A binder for this site on protein subunit release factor A from Chryseobacterium faced a mixed surface: leucine and phenylalanine side chains lay among lysines and acidic residues along helices and loops. The chemical problem was to cover the nonpolar groups without stripping water from charges that had no partner.

Target sequence: MENKEELTNRLKNLLKRKEEFSILLENFNFQTKKEADQYIKNNQSKFDELKKITEEIREVKFLLMTPQEKNQYLEEQKKLKEKYSGN

Starting 65-residue minibinder: DDKTEEYMILLIELLIDFAPDKKGKNKEKVLKILNFFEKHYPDSEEVREAVKEAKDIVEEALKKQ

Predicted structure:
Amino acid sequence: MENKEELTNRLKNLLKRKEEFSILLENFNFQTKKEADQYIKNNQSKFDELKKITEEIREVKFLLMTPQEKNQYLEEQKKLKEKYSGN
Amino acid sequence: DDKTEEYMILLIELLIDFAPDKKGKNKEKVLKILNFFEKHYPDSEEVREAVKEAKDIVEEALKKQ
Repeated sequence: MENKEELTNRLKNLLKRKEEFSILLENFNFQTKKEADQYIKNNQSKFDELKKITEEIREVKFLLMTPQEKNQYLEEQKKLKEKYSGN
Repeated sequence: DDKTEEYMILLIELLIDFAPDKKGKNKEKVLKILNFFEKHYPDSEEVREAVKEAKDIVEEALKKQ
């Protein structure tokens, strides 16, 4: 089980790795949906890697949360479930 | 289709993470990208909601400059 210092360092490294994906935003300059869809398809492996990093960041951030932050996070998750449930 | 929408959500999240560190000069670029998503993916509730949240976050971050 990782302690707080280990989790903080892991989060720092994950954020640094995620920063390397900023190029996906810098290159995003399209006029049509078709161009954007093709761009995403051409970079699918980078998006899959970004997804894994983003998921891991979310997990580490949750583990580092104070009780107050966890309550706020859970409240936000409740709102999302209500929206996707259709009511 | 579902992957395309998911990847766009990831881009919007990436935009949120890195746009607030950029001074006000990047506001136009950020809003241009967010408006693109809003314009071209109108039938996706998830994209629409993410754009709305991102606009709120970016505007709040820019007020603190």

Every structure, contact and binding outcome described here was computed, and none was measured. Each design was made from the running best, initially the starting sequence. Residues belong to the binder unless marked as the target's.

## Design 1

L10G/L11I/F36V altered L10, which touched target K51 and T54; L11, which lay against target L24, L25, F28 and F47; and F36, which covered the target loop around F28. The verdict was reduced predicted binding, and the swaps were dropped. The binder shifted: G10 had no steady partner, I11 met target I40 and F47, and V36 only grazed target F28. Lost nonpolar coverage was the likely cost.

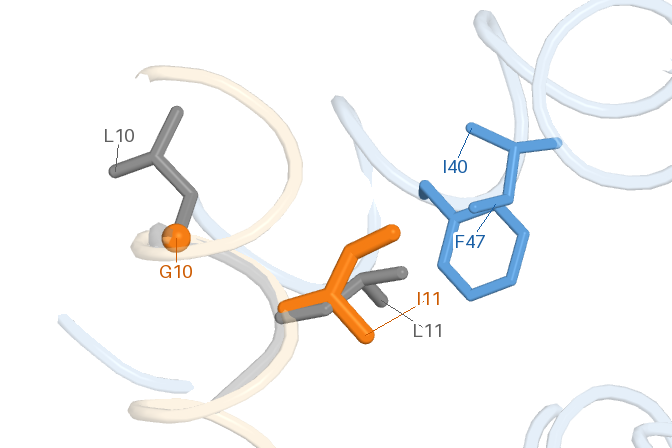
L11I and L10G near target I40 and F47, with the old binder overlaid on the new pose, old side chains gray, new ones orange and target residues blue. Only one of the repeated predictions is pictured each time, with dashes for its possible hydrogen bonds; the text counts only contacts that most of the models share.

## Design 2

Y41W/E46V replaced loop residue Y41, which touched target K33 and hydrogen-bonded to target D37, and E46, which had no steady partner. The change was classed as neutral for predicted binding and was not kept. W41 still met target K33 but lacked the hydrogen bond, suggesting that this bond was dispensable.

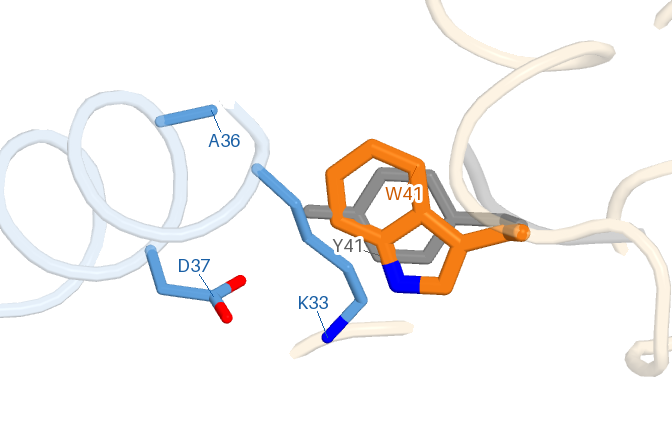
Y41W beside target K33, A36 and D37.

## Design 3

T4Y/Y7I/L15M changed helix 1. T4 had grazed target D37 and I40, Y7 had touched target I40, Q44 and F47 while hydrogen-bonding to target D48, and L15 had met target L25. Set against the running best, the variant was inferior in predicted binding and was discarded. Y4 reached target I40, I7 kept only target I40 and F47, and M15 stayed on target L25. Neighboring M8 and L14 also lost contacts, so the helix may have fitted less closely.

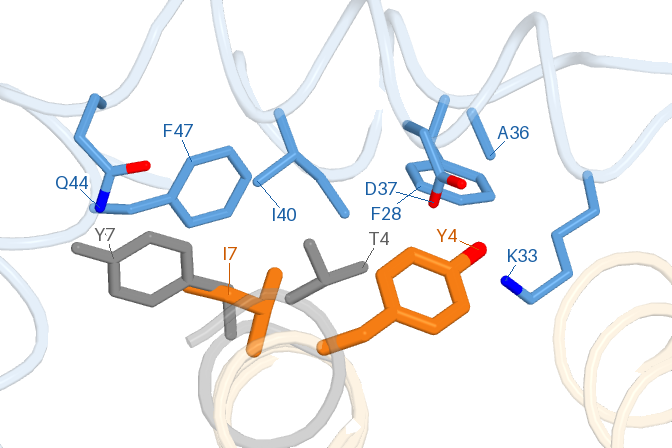
Y7I and T4Y with target residues including D37, I40, Q44 and F47.

## Design 4

L15I/K29H replaced L15, resting on target L25, and K29 in helix 2, which had no steady contact. Predicted affinity improved, making this the running best. H29 hydrogen-bonded to the backbone of target L25 and F28, and I33 joined I15 against target L25. The compact imidazole plausibly suited those backbone groups better than a flexible lysine, although neither swap was tested alone.

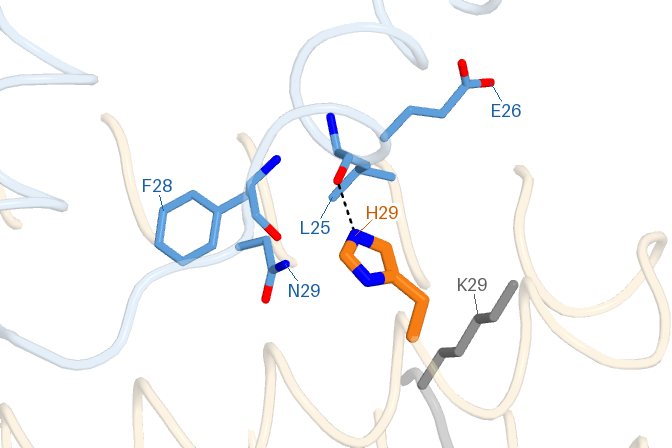
K29H beside target L25, E26, F28 and N29.

## Design 5

Y7K/D21E/E49D changed Y7, which contacted target I40, Q44, F47 and D48; the unengaged D21; and E49 in helix 3, which brushed target K83 and Y84. With these swaps the complex was expected to be more stable, and they were carried forward. D49 formed a salt bridge with target K83 and a hydrogen bond with target Y84, and E45 also paired with that lysine. K7 retained target I40 and F47, while E21 sat near the like-charged target E19. The new anchoring of helix 3 seemed the likeliest benefit.

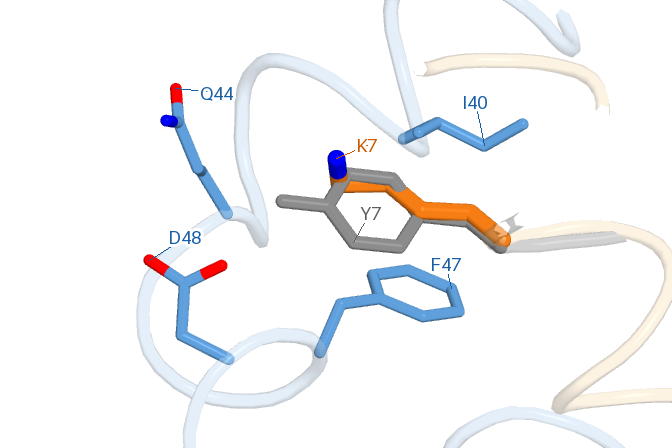
Y7K with target I40, Q44, F47 and D48.

## Design 6

I33Y/H40N/E46I replaced I33, lying against target L25 and F28; H40, against target K33; and E46, against target Y84. The modelled grip was far looser, and the design was rejected. Y33 touched target F28 and bonded to its backbone, while H29 lost its own bond there. N40 and I46 kept their partners, but E45 let go of target K83. The bulky tyrosine may have disturbed H29, compounding the loss in helix 3.

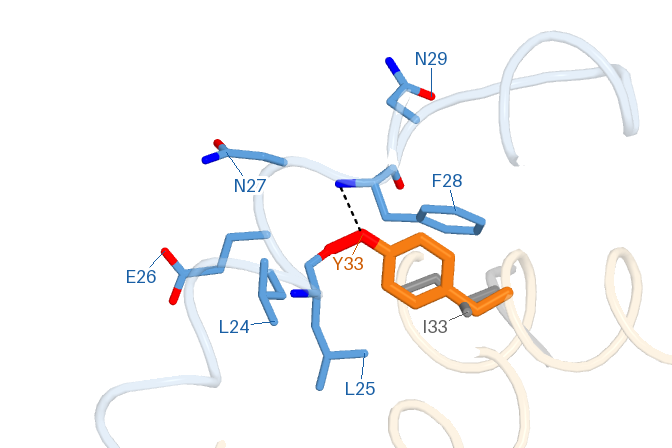
I33Y alongside target L24 through N29.

## Design 7

L10N/L11I/I15M altered L10, which touched target L50, K51 and T54; L11, seated among target L24, L25, F28 and F47; and I15, on target L25. The computed verdict was weaker binding, so the running best stood. N10 hydrogen-bonded to target K51 and M15 kept target L25, but the binder shifted, I11 moved to target I40 and F47, and E6 lost its salt bridge to target K51. The resemblance to design 1 suggested that one or both leucines set the binder's position.

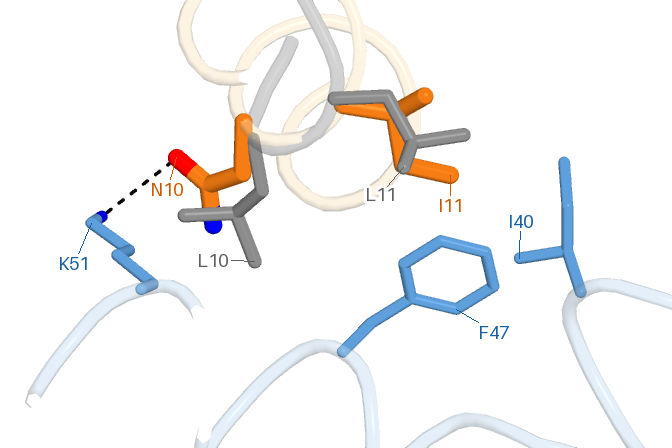
L11I and L10N near target I40, F47 and K51, with the old binder overlaid on the new pose.

## Design 8

E13W/D49E changed E13, salt-bridged to target R58, and D49, bonded to target K83 and Y84. The pair was predicted to be strongly destabilizing and was dropped. W13 lay against target R58 without balancing its charge, E49 merely brushed target Y84, and E45 lost target K83. Broken charge pairing in separate regions probably outweighed new contacts elsewhere.

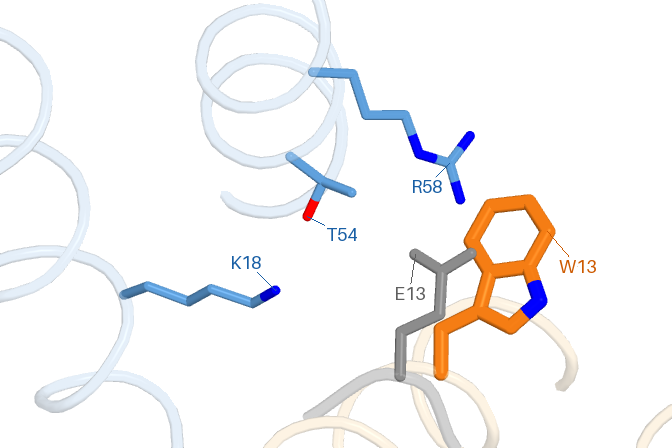
E13W with target K18, T54 and R58.

## Design 9

E13Q/F18L/E45K replaced E13, paired with target R58; F18, covering target L15, K18 and E19; and E45, paired with target K83 and touching target Y84. Compared with the running best, predicted binding was far inferior, and nothing was kept. Q13 only grazed target T54, L18 met target E19 and S22, and K45 had no steady contact. D49 also lost its bonds to target K83 and Y84, perhaps because K45 repelled the target lysine.

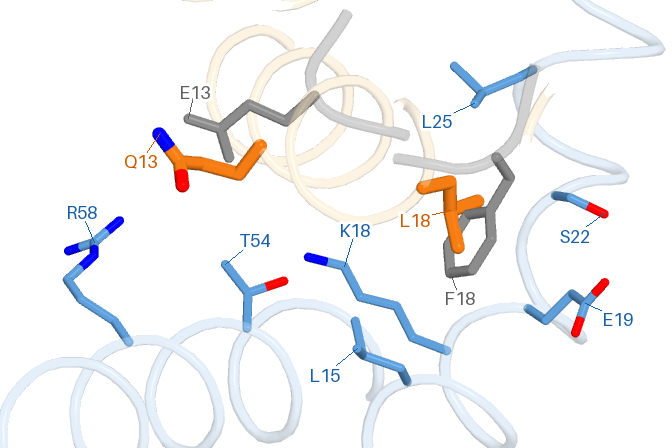
F18L and E13Q with target residues including K18, E19, S22, T54 and R58.

## Design 10

D17W/Y41D/D49E altered D17, salt-bridged to target K18; Y41, contacting target K33 and D37; and D49, bonded to target K83 and Y84. Computed affinity diminished, leaving the running best in place. W17 lay against target L15 and K18, but neither D41 nor E49 held a partner. The added aromatic surface apparently could not repay these losses.

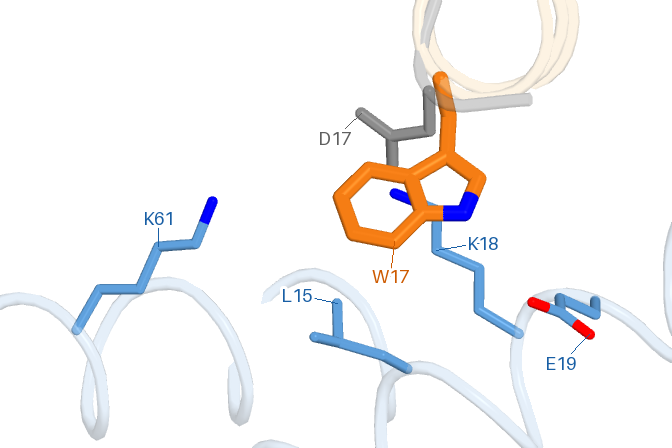
D17W with target L15, K18, E19 and K61.

## Design 11

L11E/E46D/D49E changed L11, surrounded by target L24, L25, F28 and F47; E46, on target Y84; and D49, bonded to target K83 and Y84. The resulting complex was expected to be far less stable, and the swaps were rejected. The binder could not be placed reliably, so its contacts were unknown. Putting a carboxylate into a nonpolar patch was a plausible cause, with D49E possibly contributing.

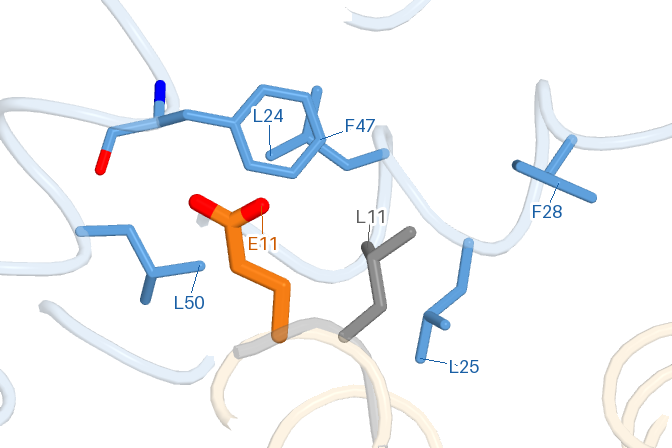
L11E overlaid on the earlier design's pose, with target L24, L25, F28, F47 and L50.

## Design 12

T4I/M8V/P20K changed helix 1, where T4 grazed target D37 and I40, M8 touched target I40, and P20 had no steady partner. The predicted grip was tighter, and this became the running best. I4 settled against target D37, I40 and K41, V8 only brushed target I40, and K20 remained unengaged. The larger nonpolar surface of isoleucine may have helped, as may removing a proline from a helix.

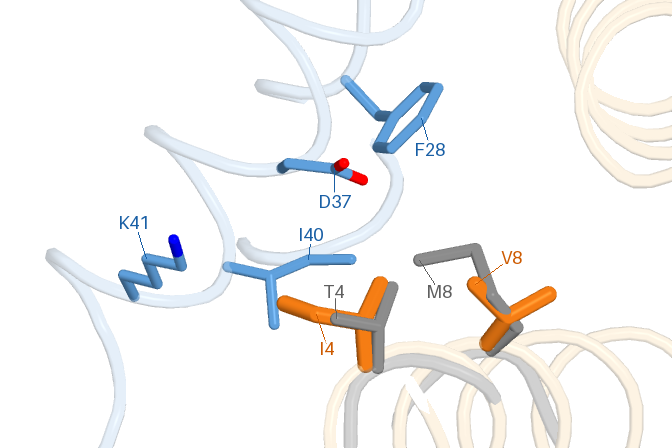
T4I and M8V with target F28, D37, I40 and K41.

## Design 13

D1S/I12A/S44T replaced loop residues D1 and S44 and helix 1 residue I12, none in steady contact with the target. The verdict was improved predicted binding, and all were carried forward. The new residues made no steady contacts either, so the interface offered no explanation.

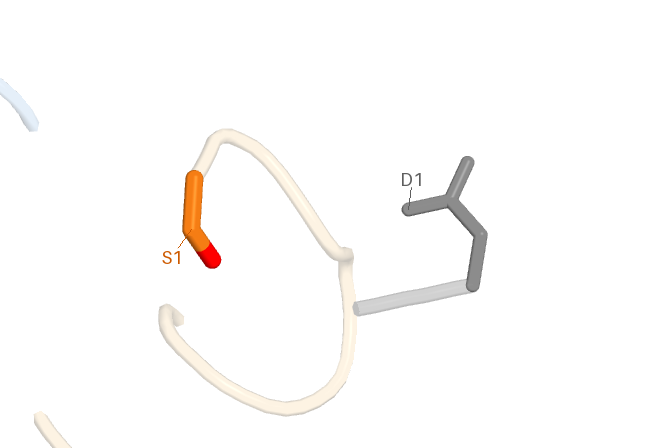
D1S, with the old binder overlaid on the new pose and no target residue near enough to draw.

## Design 14

F18L/K22G/K25P altered F18, now spanning target K18, E19, S22 and L25, and the unengaged loop residues K22 and K25. The change was computed to be neutral and was not adopted. L18 kept only target E19 and S22, and E21 lost a salt bridge to target K18. New contacts from P25 to target L25 and E26 may have compensated, or the aromatic ring may have mattered little.

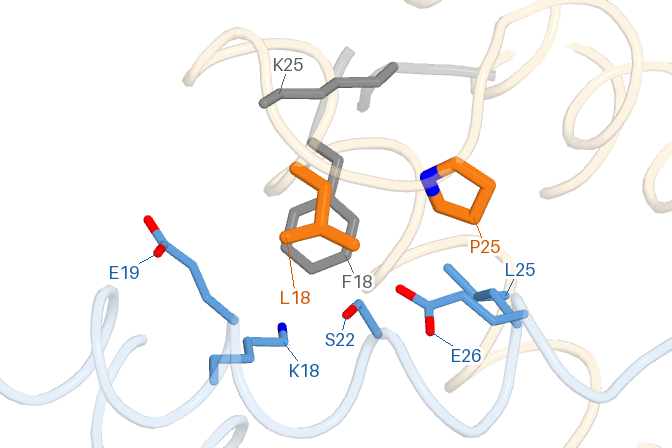
F18L and K25P with target K18, E19, S22, L25 and E26.

## Design 15

G24M/K25P replaced loop residues that had no steady target contact. Predicted binding was indistinguishable from that of the running best, which was retained. M24 found no partner and P25 only skimmed target L25, suggesting that these positions contributed little.

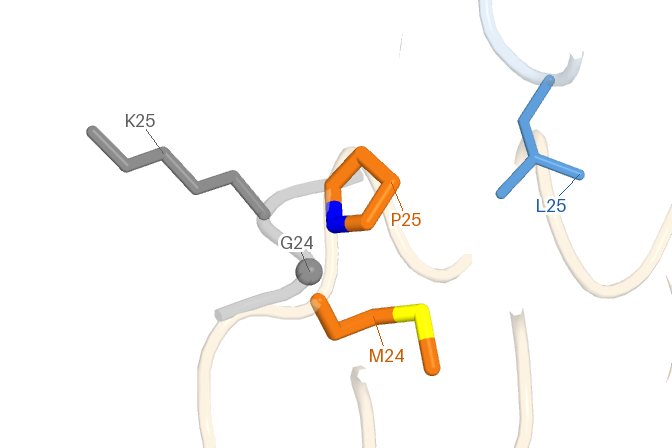
K25P and G24M with target L25.

## Design 16

D2A/F18L/I57T changed F18, lying across target K18, E19, S22 and L25, together with the noncontacting D2 and I57. Modelled affinity held level, and the running best stayed. L18 again touched only target E19 and S22, this time without P25, which suggested that leucine sufficed here.

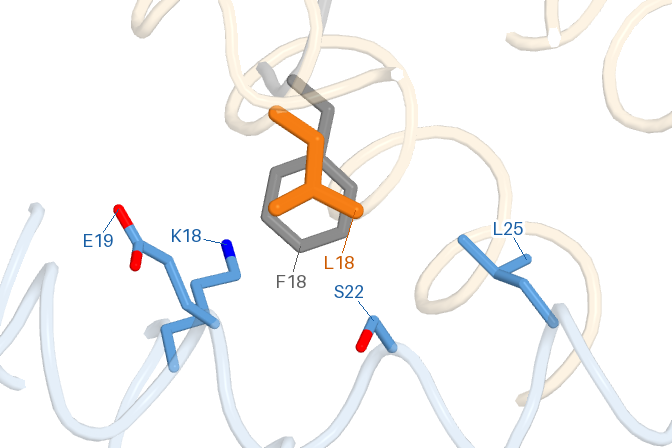
F18L with target K18, E19, S22 and L25.

## Design 17

E13Q/A19V/K64A replaced E13, paired with target R58, and the unengaged A19 and K64. The complex was expected to be about as stable as before, and the swaps were set aside. None of the new residues held a target contact, so the salt bridge appeared expendable. With E13Q and F18L each tolerated, albeit in a later background, E45K became the likeliest cause of the loss in design 9.

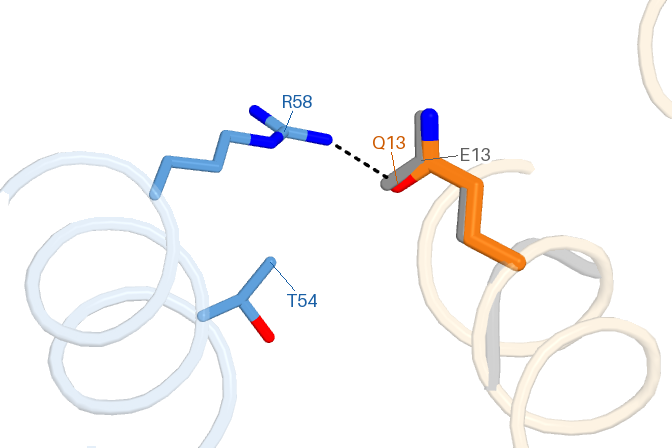
E13Q with target T54 and R58.

## Design 18

F18L/K22G/K64A altered F18, against target K18, E19, S22 and L25, and the noncontacting K22 and K64. The predicted grip was neither appreciably tighter nor looser, and the design was not kept. L18 retained target E19 and S22, and L10 gained target T54. Salt bridges from E21 to target K18 and from K23 to target E19 disappeared, implying that they added little.

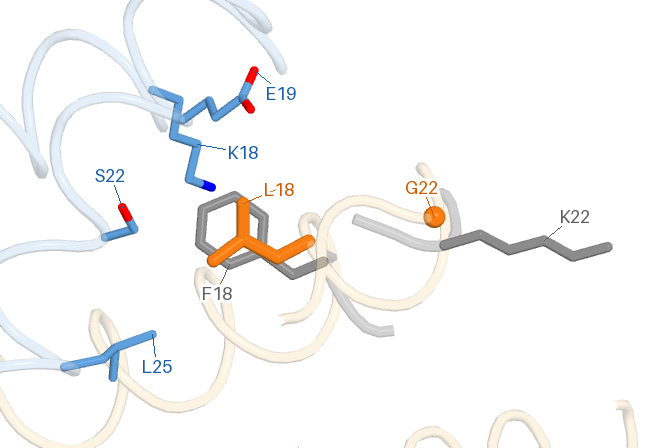
F18L and K22G with target K18, E19, S22 and L25.

## What the predictions favored

Design 13 was the best overall, with far better predicted binding than the start. It combined L15I/K29H, Y7K/D21E/E49D, T4I/M8V/P20K and D1S/I12A/S44T.

Final sequence: SDKIEEKVILLAELIIDFAKEKKGKNKEHVLKILNFFEKHYPDTEEVRDAVKEAKDIVEEALKKQ

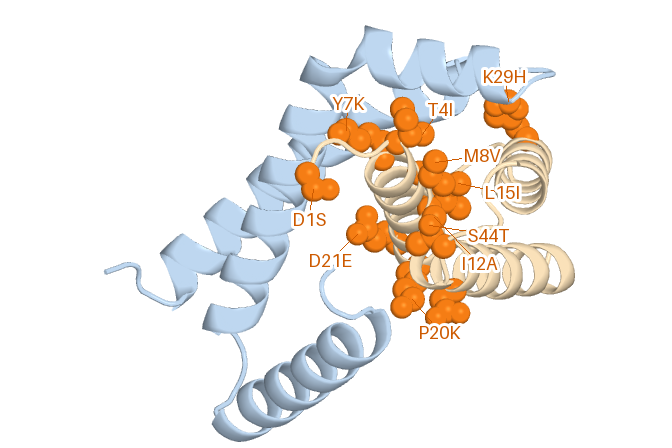
The final complex, with the target pale blue, the binder pale orange and side chains that differ from the start as orange spheres.

Because swaps came in groups, preferences at single positions remained inferences. The predictions favored a nonpolar center, with L11, L14, I15, I33, F36 and F37 covering the target surface around L25, F28 and F47, flanked by I4 on target I40 and L10 on target K51. Around it they favored well-matched polar groups: histidine at 29 for the target backbone, acids at 6 and 17 for target K51 and K18, and especially E45 and the short D49 for target K83 and Y84.

Leucine at 18, glutamine at 13, tryptophan at 41 and changes at loop positions 22, 24 and 25 were tolerated. The predictions argued against designs that shrank L10 or F36, put a beta-branched or charged residue at 11, introduced a bulky aromatic at 13, 17 or 33, reversed the charge at 45, or lengthened D49 to glutamate.